Varying an antibody against a bacterial cold-shock protein

The starting design is an antibody Fv modelled against a cold-shock protein from Alphaproteobacteria.

Target sequence: MAMGTVKWFNPTKGYGFIKPDDGGPDVFVHISAVEKAGHDNLAEGARISYEPKSGRSGKVSAEDLRIE

Starting design: VH: EVQLLESGGGLVQPGGSLRLSCAASGFTVSDFSLSWVRQAPGKGLEWVSSIFRYTGTIYYADSVKGRFTISRDNSKNTLYLQMNSLRAEDTAVYYCARLEALEGDEILDQPVWGQGTTVTVSS VL: QAVLTQPASLSASPGASASLTCTLRSGINVSGISIYWYQQKPGSPPQYLLRYYSDSIKQQGSGVPSRFSGSKDASANAGILLISGLQSEDEADYYCMIPHDKSKVFGGGTKLTVL

The two are predicted to dock like this:
Amino acid sequence: MAMGTVKWFNPTKGYGFIKPDDGGPDVFVHISAVEKAGHDNLAEGARISYEPKSGRSGKVSAEDLRIE
Amino acid sequence: EVQLLESGGGLVQPGGSLRLSCAASGFTVSDFSLSWVRQAPGKGLEWVSSIFRYTGTIYYADSVKGRFTISRDNSKNTLYLQMNSLRAEDTAVYYCARLEALEGDEILDQPVWGQGTTVTVSS
Amino acid sequence: QAVLTQPASLSASPGASASLTCTLRSGINVSGISIYWYQQKPGSPPQYLLRYYSDSIKQQGSGVPSRFSGSKDASANAGILLISGLQSEDEADYYCMIPHDKSKVFGGGTKLTVL
């Protein structure tokens, strides 16, 4: 489980990025994870916990979101 | 102009069924999460159900789970609420709504409510 | 116990200001949540007023006068709708709403009377 801050999220395009607290690379977040957490959008600057998961291209994405 | 228009309300006996419709214009129903919200006479607003735009994920209030079904028909640009096993406490004005803003300050992405349709459940 | 608590009624004079509160239950932090505000006049559907997350992340509803504004009181764990320069047409019911626990949760509403 990781903590970060929403860098930006575009609900029309259905994705955005989280800036991790540990200073690592931005973490991709898809609208499907946001909806599974019960939200339509992520506000820029919102505090968020998530599980980083490796995707099929090796890209890390955020899942199991909890907005705090 | 973005609009939501509900229909299908009426008088029904306890245990009966009704299907509400909500016709959308000025936007595509699958581009937004949509909700049903009800208001009993003289009471406040109570969320009933939502369907999320991208995944189609659906959530219900505990008071209606197993009795109500939300759905949408993209070809008709319409949201539905199938209400079964109706009870007197389901009596309310039912609103179709786009409850949350999606992005920035675009007027088309703002919340909008329909005019409501009245459901009366009585013997 | 309720997720959102609003006072049932509030009165204020024309030209004055009204501060309508929407208090979140303990365990939900107001700082991390957008708060939506809706106005409802008798016999009419609710209408969107505004959304407030922070001074830099907020949205005024189309056609909503600038005398309506949102804020938060972190010490009270509450969202606030401020209506300044009150007019008789501001007499209405006011609801706050938040997305919470996969639901959309409304407060009980505040009836604002302009005397």
């Amino acid at each position: 489980m990781a903590m970060g801050t929403v860098k930006w999220f575009n609900p029309t395009k259905g994705y955005g990025f989280i800036k991790p607290d540990d200073g690592g690379p931005d973490v991709f977040v898809h609208i499907s994870a946001v909806e599974k957490a019960g939200h339509d959008n992520l506000a820029e600057g919102a505090r968020i916990s998530y599980e980083p998961k490796s995707g099929r291209s090796g890209k890390v994405s955020a899942e199991d979101l909890r907005i705090e | 102009e973005v609009q939501l228009l509900e229909s299908g309300g009426g008088l029904v006996q306890p245990g009966g069924s009704l299907r509400l419709s909500c016709a959308a214009s000025g936007f595509t129903v699958s581009d937004f999460s949509l909700s049903w919200v009800r208001q009993a006479p003289g009471k406040g607003l109570e969320w009933v159900s939502s369907i999320f735009r991208y995944t189609g994920t659906i959530y219900y209030a505990d008071s209606v789970k197993g009795r109500f079904t939300i759905s949408r028909d993209n070809s008709k640009n319409t949201l539905y609420l199938q209400m079964n096993s109706l009870r007197a406490e389901d009596t309310a004005v039912y609103y179709c709504a786009r409850l949350e803003a999606l992005e920035g300050d675009e007027i088309l992405d703002q919340p909008v409510w329909g005019q409501g349709t009245t459901v009366t459940v009585s013997s | 116990q309720a997720v959102l608590t609003q006072p049932a009624s509030l009165s204020a004079s024309p030209g004055a200001s009204a501060s309508l509160t929407c208090t979140l239950r303990s365990g939900i932090n107001v700082s991390g949540i957008s708060i939506y505000w809706y106005q409802q006049k008798p016999g009419s559907p609710p209408q969107y007023l505004l959304r407030y997350y922070s001074d830099s992340i907020k949205q005024q509803g189309s056609g909503v006068p600038s005398r309506f504004s949102g804020s938060k009181d972190a010490s009270a764990n509450a969202g606030i709708l401020l209506i300044s320069g009150l007019q008789s047409e501001d007499e209405a019911d006011y609801y706050c709403m938040i997305p919470h626990d996969k639901s959309k949760v409304f407060g009980g509403g505040t009836k604002l009377t302009v005397l």

Antibody residues carry H: or L: for the heavy or light chain and are numbered sequentially along each, while target residues have no prefix. CDR-H2 lies against the target helix around E35, and CDR-H3 rests on P11. In the loop after that helix, D40 forms a hydrogen bond with H:S33 and a salt bridge with L:K104, while CDR-L2 covers A43, E44 and A46. All structures and binding changes here are computational predictions, not observations. Each design is compared with the best so far, called the parent sequence.

The first design combines H:Y54T and H:G56R in CDR-H2. The tyrosine lies against H30 and I31 and hydrogen-bonds to E35 through its backbone, while the glycine grazes E35. With both mutations in place, the binder is predicted to fall far short of the parent sequence. No reliable pose emerges, but losing the ring or crowding the helix with arginine could be responsible.

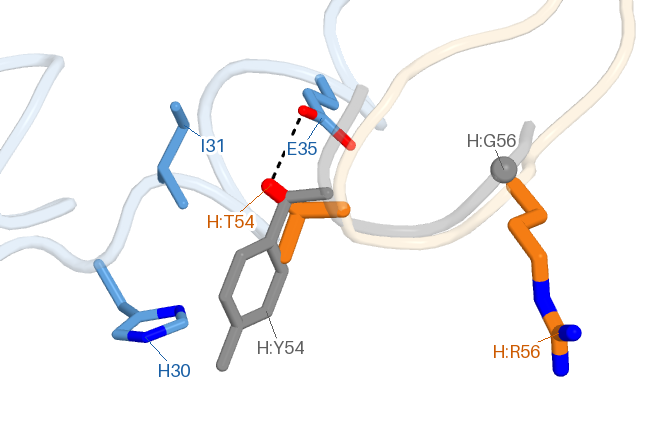
H:Y54T and H:G56R, with old side chains in gray, new ones in orange and target residues H30, I31 and E35 in blue. Here and below, any dashes link polar atoms that lie close in one sampled model; the text goes by what most predictions agree on, which may be fewer bonds.

Next come H:L102I, where leucine rests on P11, and L:Y53L, where tyrosine covers A43 and A46. The change is roughly neutral for predicted binding, and the parent sequence stays. Isoleucine still meets P11, and the new leucine keeps A43 but loses A46, so both sites seem to tolerate these hydrophobic replacements.

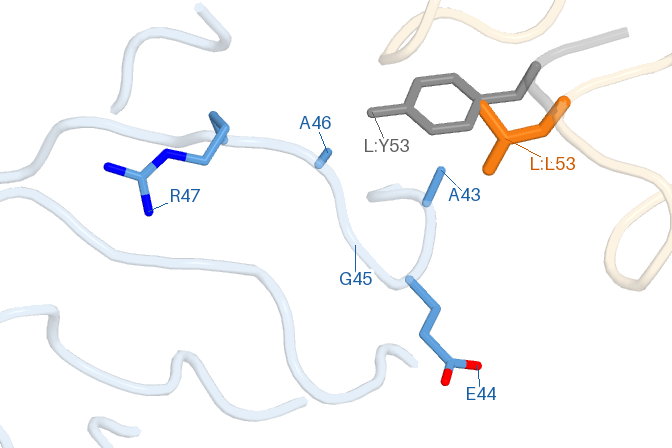
L:Y53L beside target residues A43 to R47.

H:T55M replaces a threonine that touches S32 and hydrogen-bonds to E35 through both backbone and side chain, and L:K104I replaces the lysine paired with D40. Given these mutations, the binder is expected to bind far worse. Its placement is uncertain, but neither new side chain can offer a polar partner to a target carboxylate, a plausible cost.

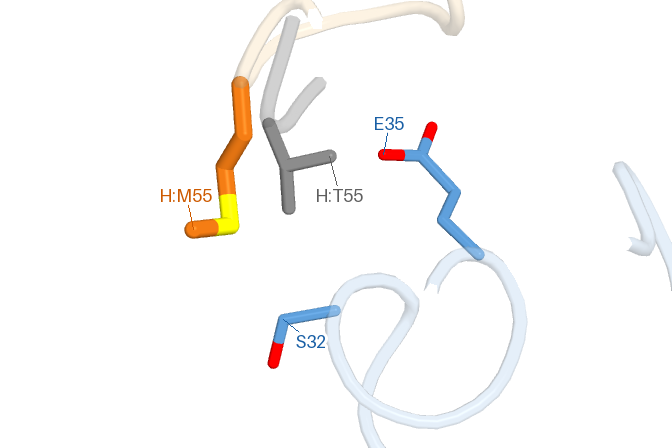
H:T55M near S32 and E35, with the variant overlaid on the earlier design's pose.

H:L102T and L:P99G alter the leucine on P11 and the CDR-L3 proline against H39. Our model suggests that the pair hinders recognition of the target. It gives no dependable structure, though threonine offers less nonpolar surface and glycine may loosen its loop.

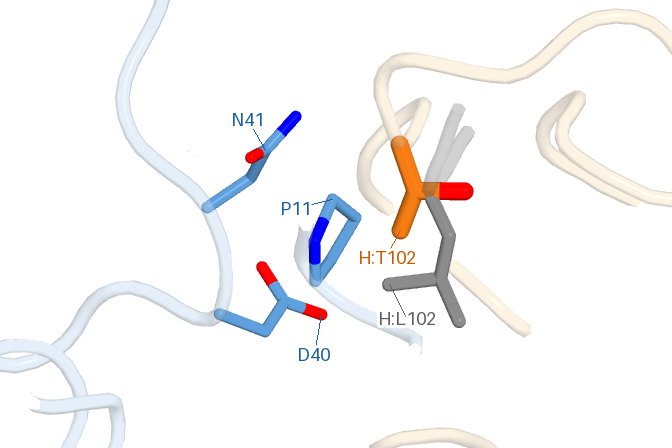
H:L102T with target residues P11, D40 and N41.

H:R53H changes an arginine that hydrogen-bonds to the P11 backbone and, through its own backbone, to E35. Alongside it, L:K102E reverses a charge that brushes K36, A37 and G38. The calculation places this design far below the parent sequence. Its contacts are unresolved, but histidine may be too short to reach P11 as arginine does.

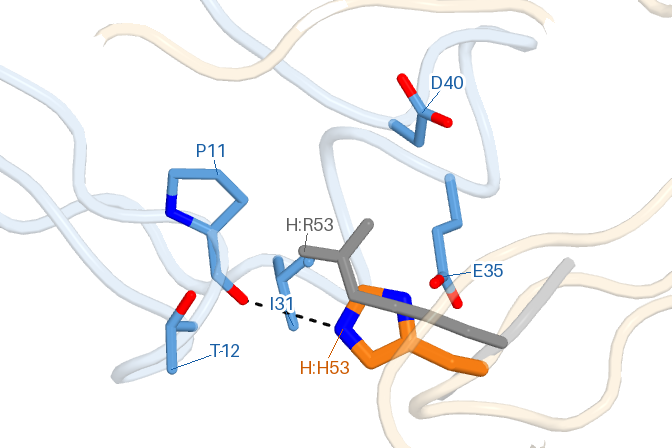
H:R53H with nearby target residues including P11 and E35.

H:R53Y and H:L102V change two neighbors of P11, the hydrogen-bonding arginine and the leucine resting on it. Computed binding strength is lower than for the parent sequence. Without a trustworthy pose, one can only suppose that tyrosine fails to reproduce the arginine's bond, or that valine covers less of the proline.

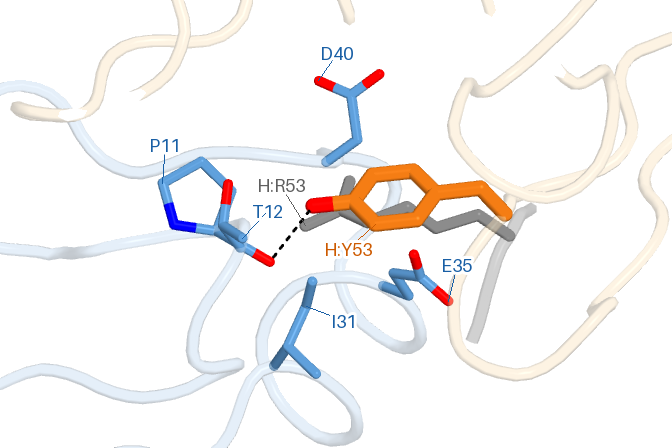
H:R53Y near P11, T12 and E35.

L:G32H adds a side chain in CDR-L1, where glycine skims I67 and E68, and L:K104Q removes the charge facing D40. With these in place, the modelled binder appears to underperform the parent sequence. The geometry is unclear, but glutamine, like isoleucine earlier, cannot form the salt bridge.

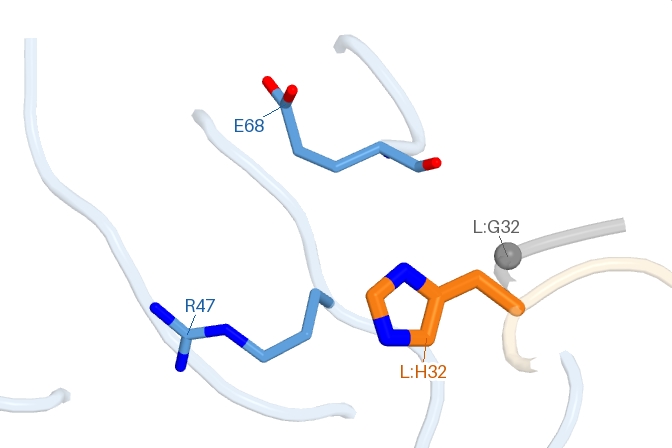
L:G32H beside R47 and E68.

H:R53L replaces the arginine bonded to the P11 backbone, and H:E103M replaces a CDR-H3 glutamate lying against that proline. The change hurts predicted binding. No pose is convincing, though leucine's inability to make a side-chain hydrogen bond fits the idea that the arginine's reach and polar tip matter.

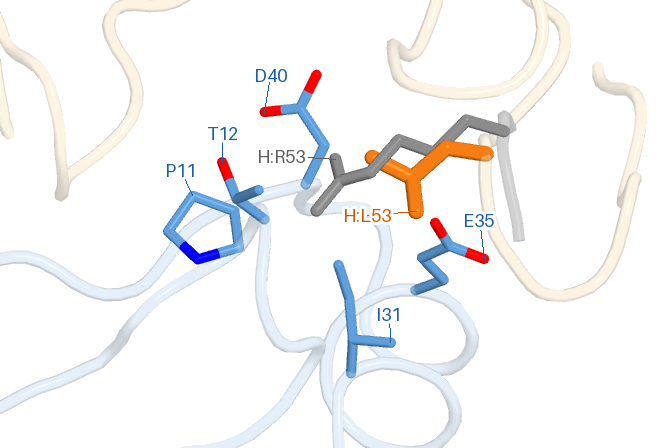
H:R53L in the neighborhood of P11, I31 and E35.

H:Y54D puts an acid in place of the ring on H30 and I31, while H:L102F enlarges the residue on P11. If the binder is given both, the prediction is much weaker binding. The model settles on no arrangement, but aspartate might both lose packing and repel E35, and phenylalanine might be too bulky.

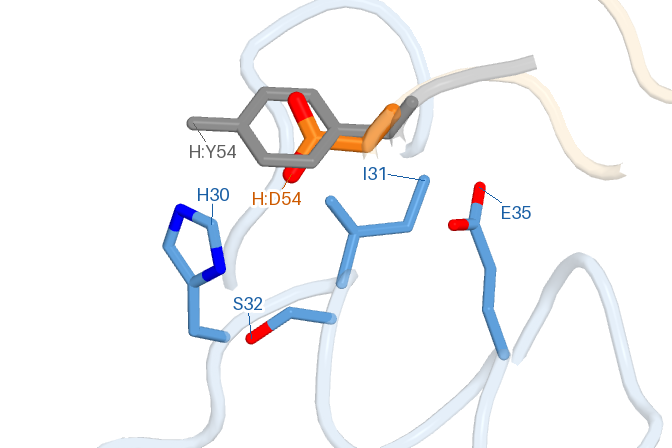
H:Y54D with H30, I31, S32 and E35.

H:E100I replaces a CDR-H3 glutamate close to the similarly charged D40, and L:G32Y replaces the glycine near I67 and E68. Our model suggests that they enhance recognition, and this design becomes the parent sequence. H:I100 now sits against D40, and L:Y32 lies on the strand residues A46 and R47. Elsewhere, L:K102 settles onto G38 while L:P99 eases away from H39. Relieved repulsion and added packing probably contribute, though their shares cannot be separated.

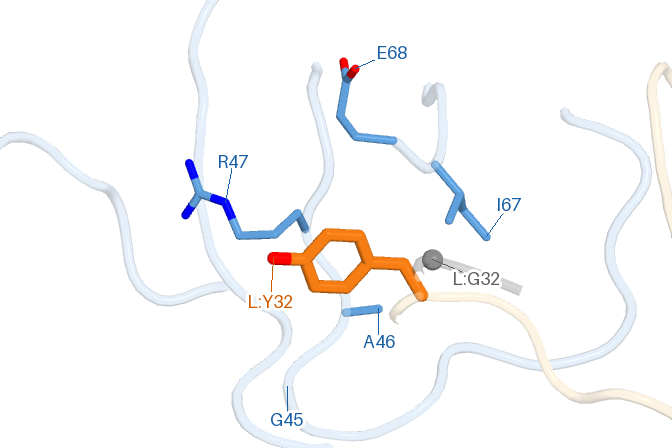
L:G32Y among target residues including A46, R47 and E68.

H:T57I changes a CDR-H2 threonine with no lasting target contact, and L:I57N changes a CDR-L2 isoleucine resting on E44. The calculation ranks the pair above the parent sequence, so both carry forward. H:I57 reaches K36 on the helix, whereas L:N57 holds no stable contact. Packing against the lysine's long hydrocarbon stem may outweigh what is lost at E44.

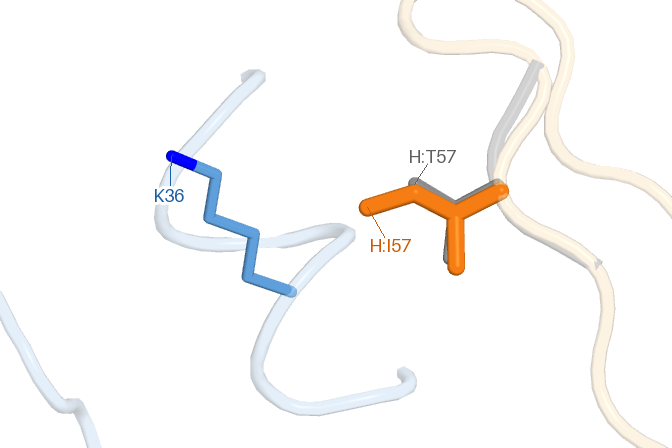
H:T57I beside K36.

H:Y54H swaps the ring that now covers H30, I31 and S32, and L:P99H replaces the proline just brushing H39. Predicted binding strength is far lower than for the parent sequence. Yet H:H54 keeps the same packing partners and backbone bond to E35, and L:H99 meets H39. L:N57 and L:K102 even gain hydrogen bonds to the backbones of E44 and K36 respectively, although L:K102 leaves G38. These contacts do not explain the drop.

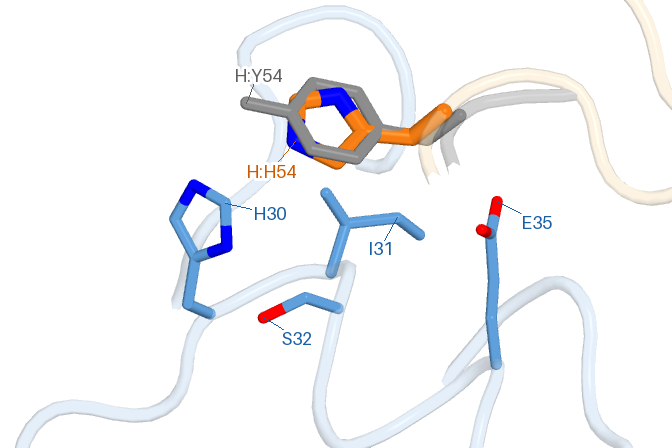
H:Y54H with H30, I31, S32 and E35.

In CDR-L1, L:I33H replaces an isoleucine that grazes E68, and L:S34E replaces a serine with no consistent partner. With both in place, the binder is predicted to outbind the parent sequence, and it takes over that role. L:H33 lies against I67, L:E34 meets A43, and L:N29 gains a backbone-to-backbone hydrogen bond with E68. The loop seems to fit more closely against the end of the target chain.

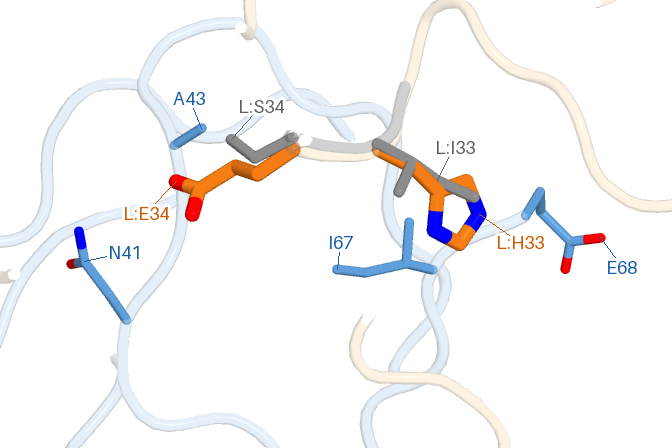
L:I33H and L:S34E with N41, A43, I67 and E68.

Another design pairs H:Y54H, at the tyrosine on H30 and I31, with L:H33T, at the histidine on I67. The change greatly hurts modelled binding. H:H54 again retains the tyrosine's contacts, but L:T33 loses touch with the target and the bond between L:N29 and E68 disappears. That loss may contribute, although the steep fall in both H:Y54H designs also suggests that histidine is a poor substitute for the larger ring.

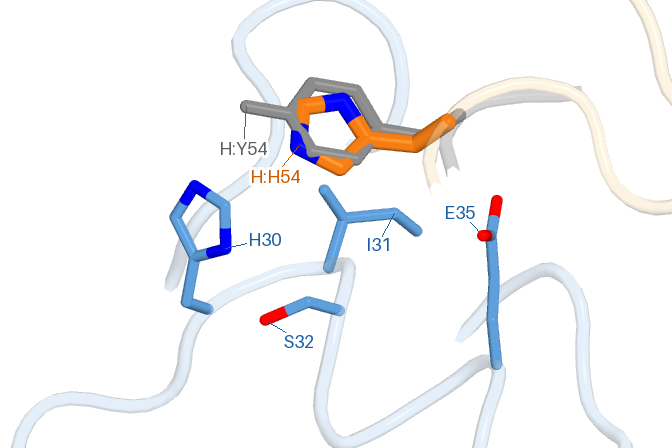
H:Y54H beside target residues H30 to S32 and E35.

H:F52Y adds a hydroxyl to the CDR-H2 ring lying across E35, G38, H39 and D40, and H:E103L replaces a glutamate that by now has no persistent contact. Given these mutations, the binder is expected to bind better, and both are kept. H:Y52 preserves the packing and adds a hydrogen bond to the G38 backbone, while H:L103 only brushes T12. H:I57 also reaches E35, and L:Y53 trades packing on A46 for a bond to the E44 backbone. The added hydroxyl is an appealing explanation, but it is never tested alone.

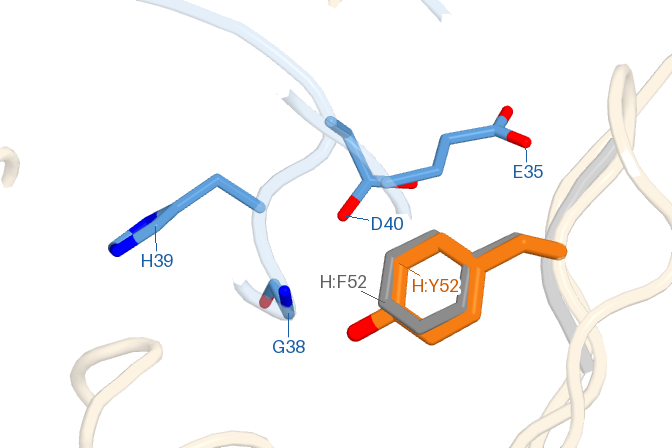
H:F52Y with E35, G38, H39 and D40.

This design is the best overall, with a confidently modelled interface and predicted binding far better than at the start. It carries H:F52Y, H:T57I, H:E100I, H:E103L, L:G32Y, L:I33H, L:S34E and L:I57N.

Final design: VH: EVQLLESGGGLVQPGGSLRLSCAASGFTVSDFSLSWVRQAPGKGLEWVSSIYRYTGIIYYADSVKGRFTISRDNSKNTLYLQMNSLRAEDTAVYYCARLIALLGDEILDQPVWGQGTTVTVSS VL: QAVLTQPASLSASPGASASLTCTLRSGINVSYHEIYWYQQKPGSPPQYLLRYYSDSNKQQGSGVPSRFSGSKDASANAGILLISGLQSEDEADYYCMIPHDKSKVFGGGTKLTVL

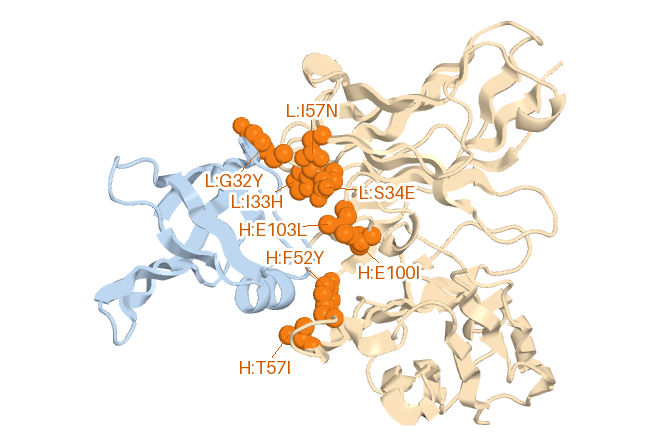
The whole final complex, with the target in pale blue, the binder in pale orange and side chains that differ from the start as orange spheres.

Because every design changes two residues, the lessons for single positions are inferences. The predictions favor an interface centered on E35 and D40. Around E35 and its helix, that means tyrosines at H:52 and H:54, a hydrogen-bonding threonine at H:55 and a hydrophobic residue at H:57. D40 is best served by serine at H:33, a positive charge at L:104 and a nonpolar neighbor at H:100. P11 suits arginine at H:53 and leucine or isoleucine at H:102. In CDR-L1, the favored combination is tyrosine at L:32 over A46 and R47, histidine at L:33 against I67 and glutamate at L:34 beside A43.

The same predictions argue against an acid at H:100, a smaller residue at H:54, replacing H:R53, or taking away the polar partners of E35 and D40. They favor keeping those anchors and adding packing around them, with the caution that a design can gain contacts and still be predicted to bind far worse.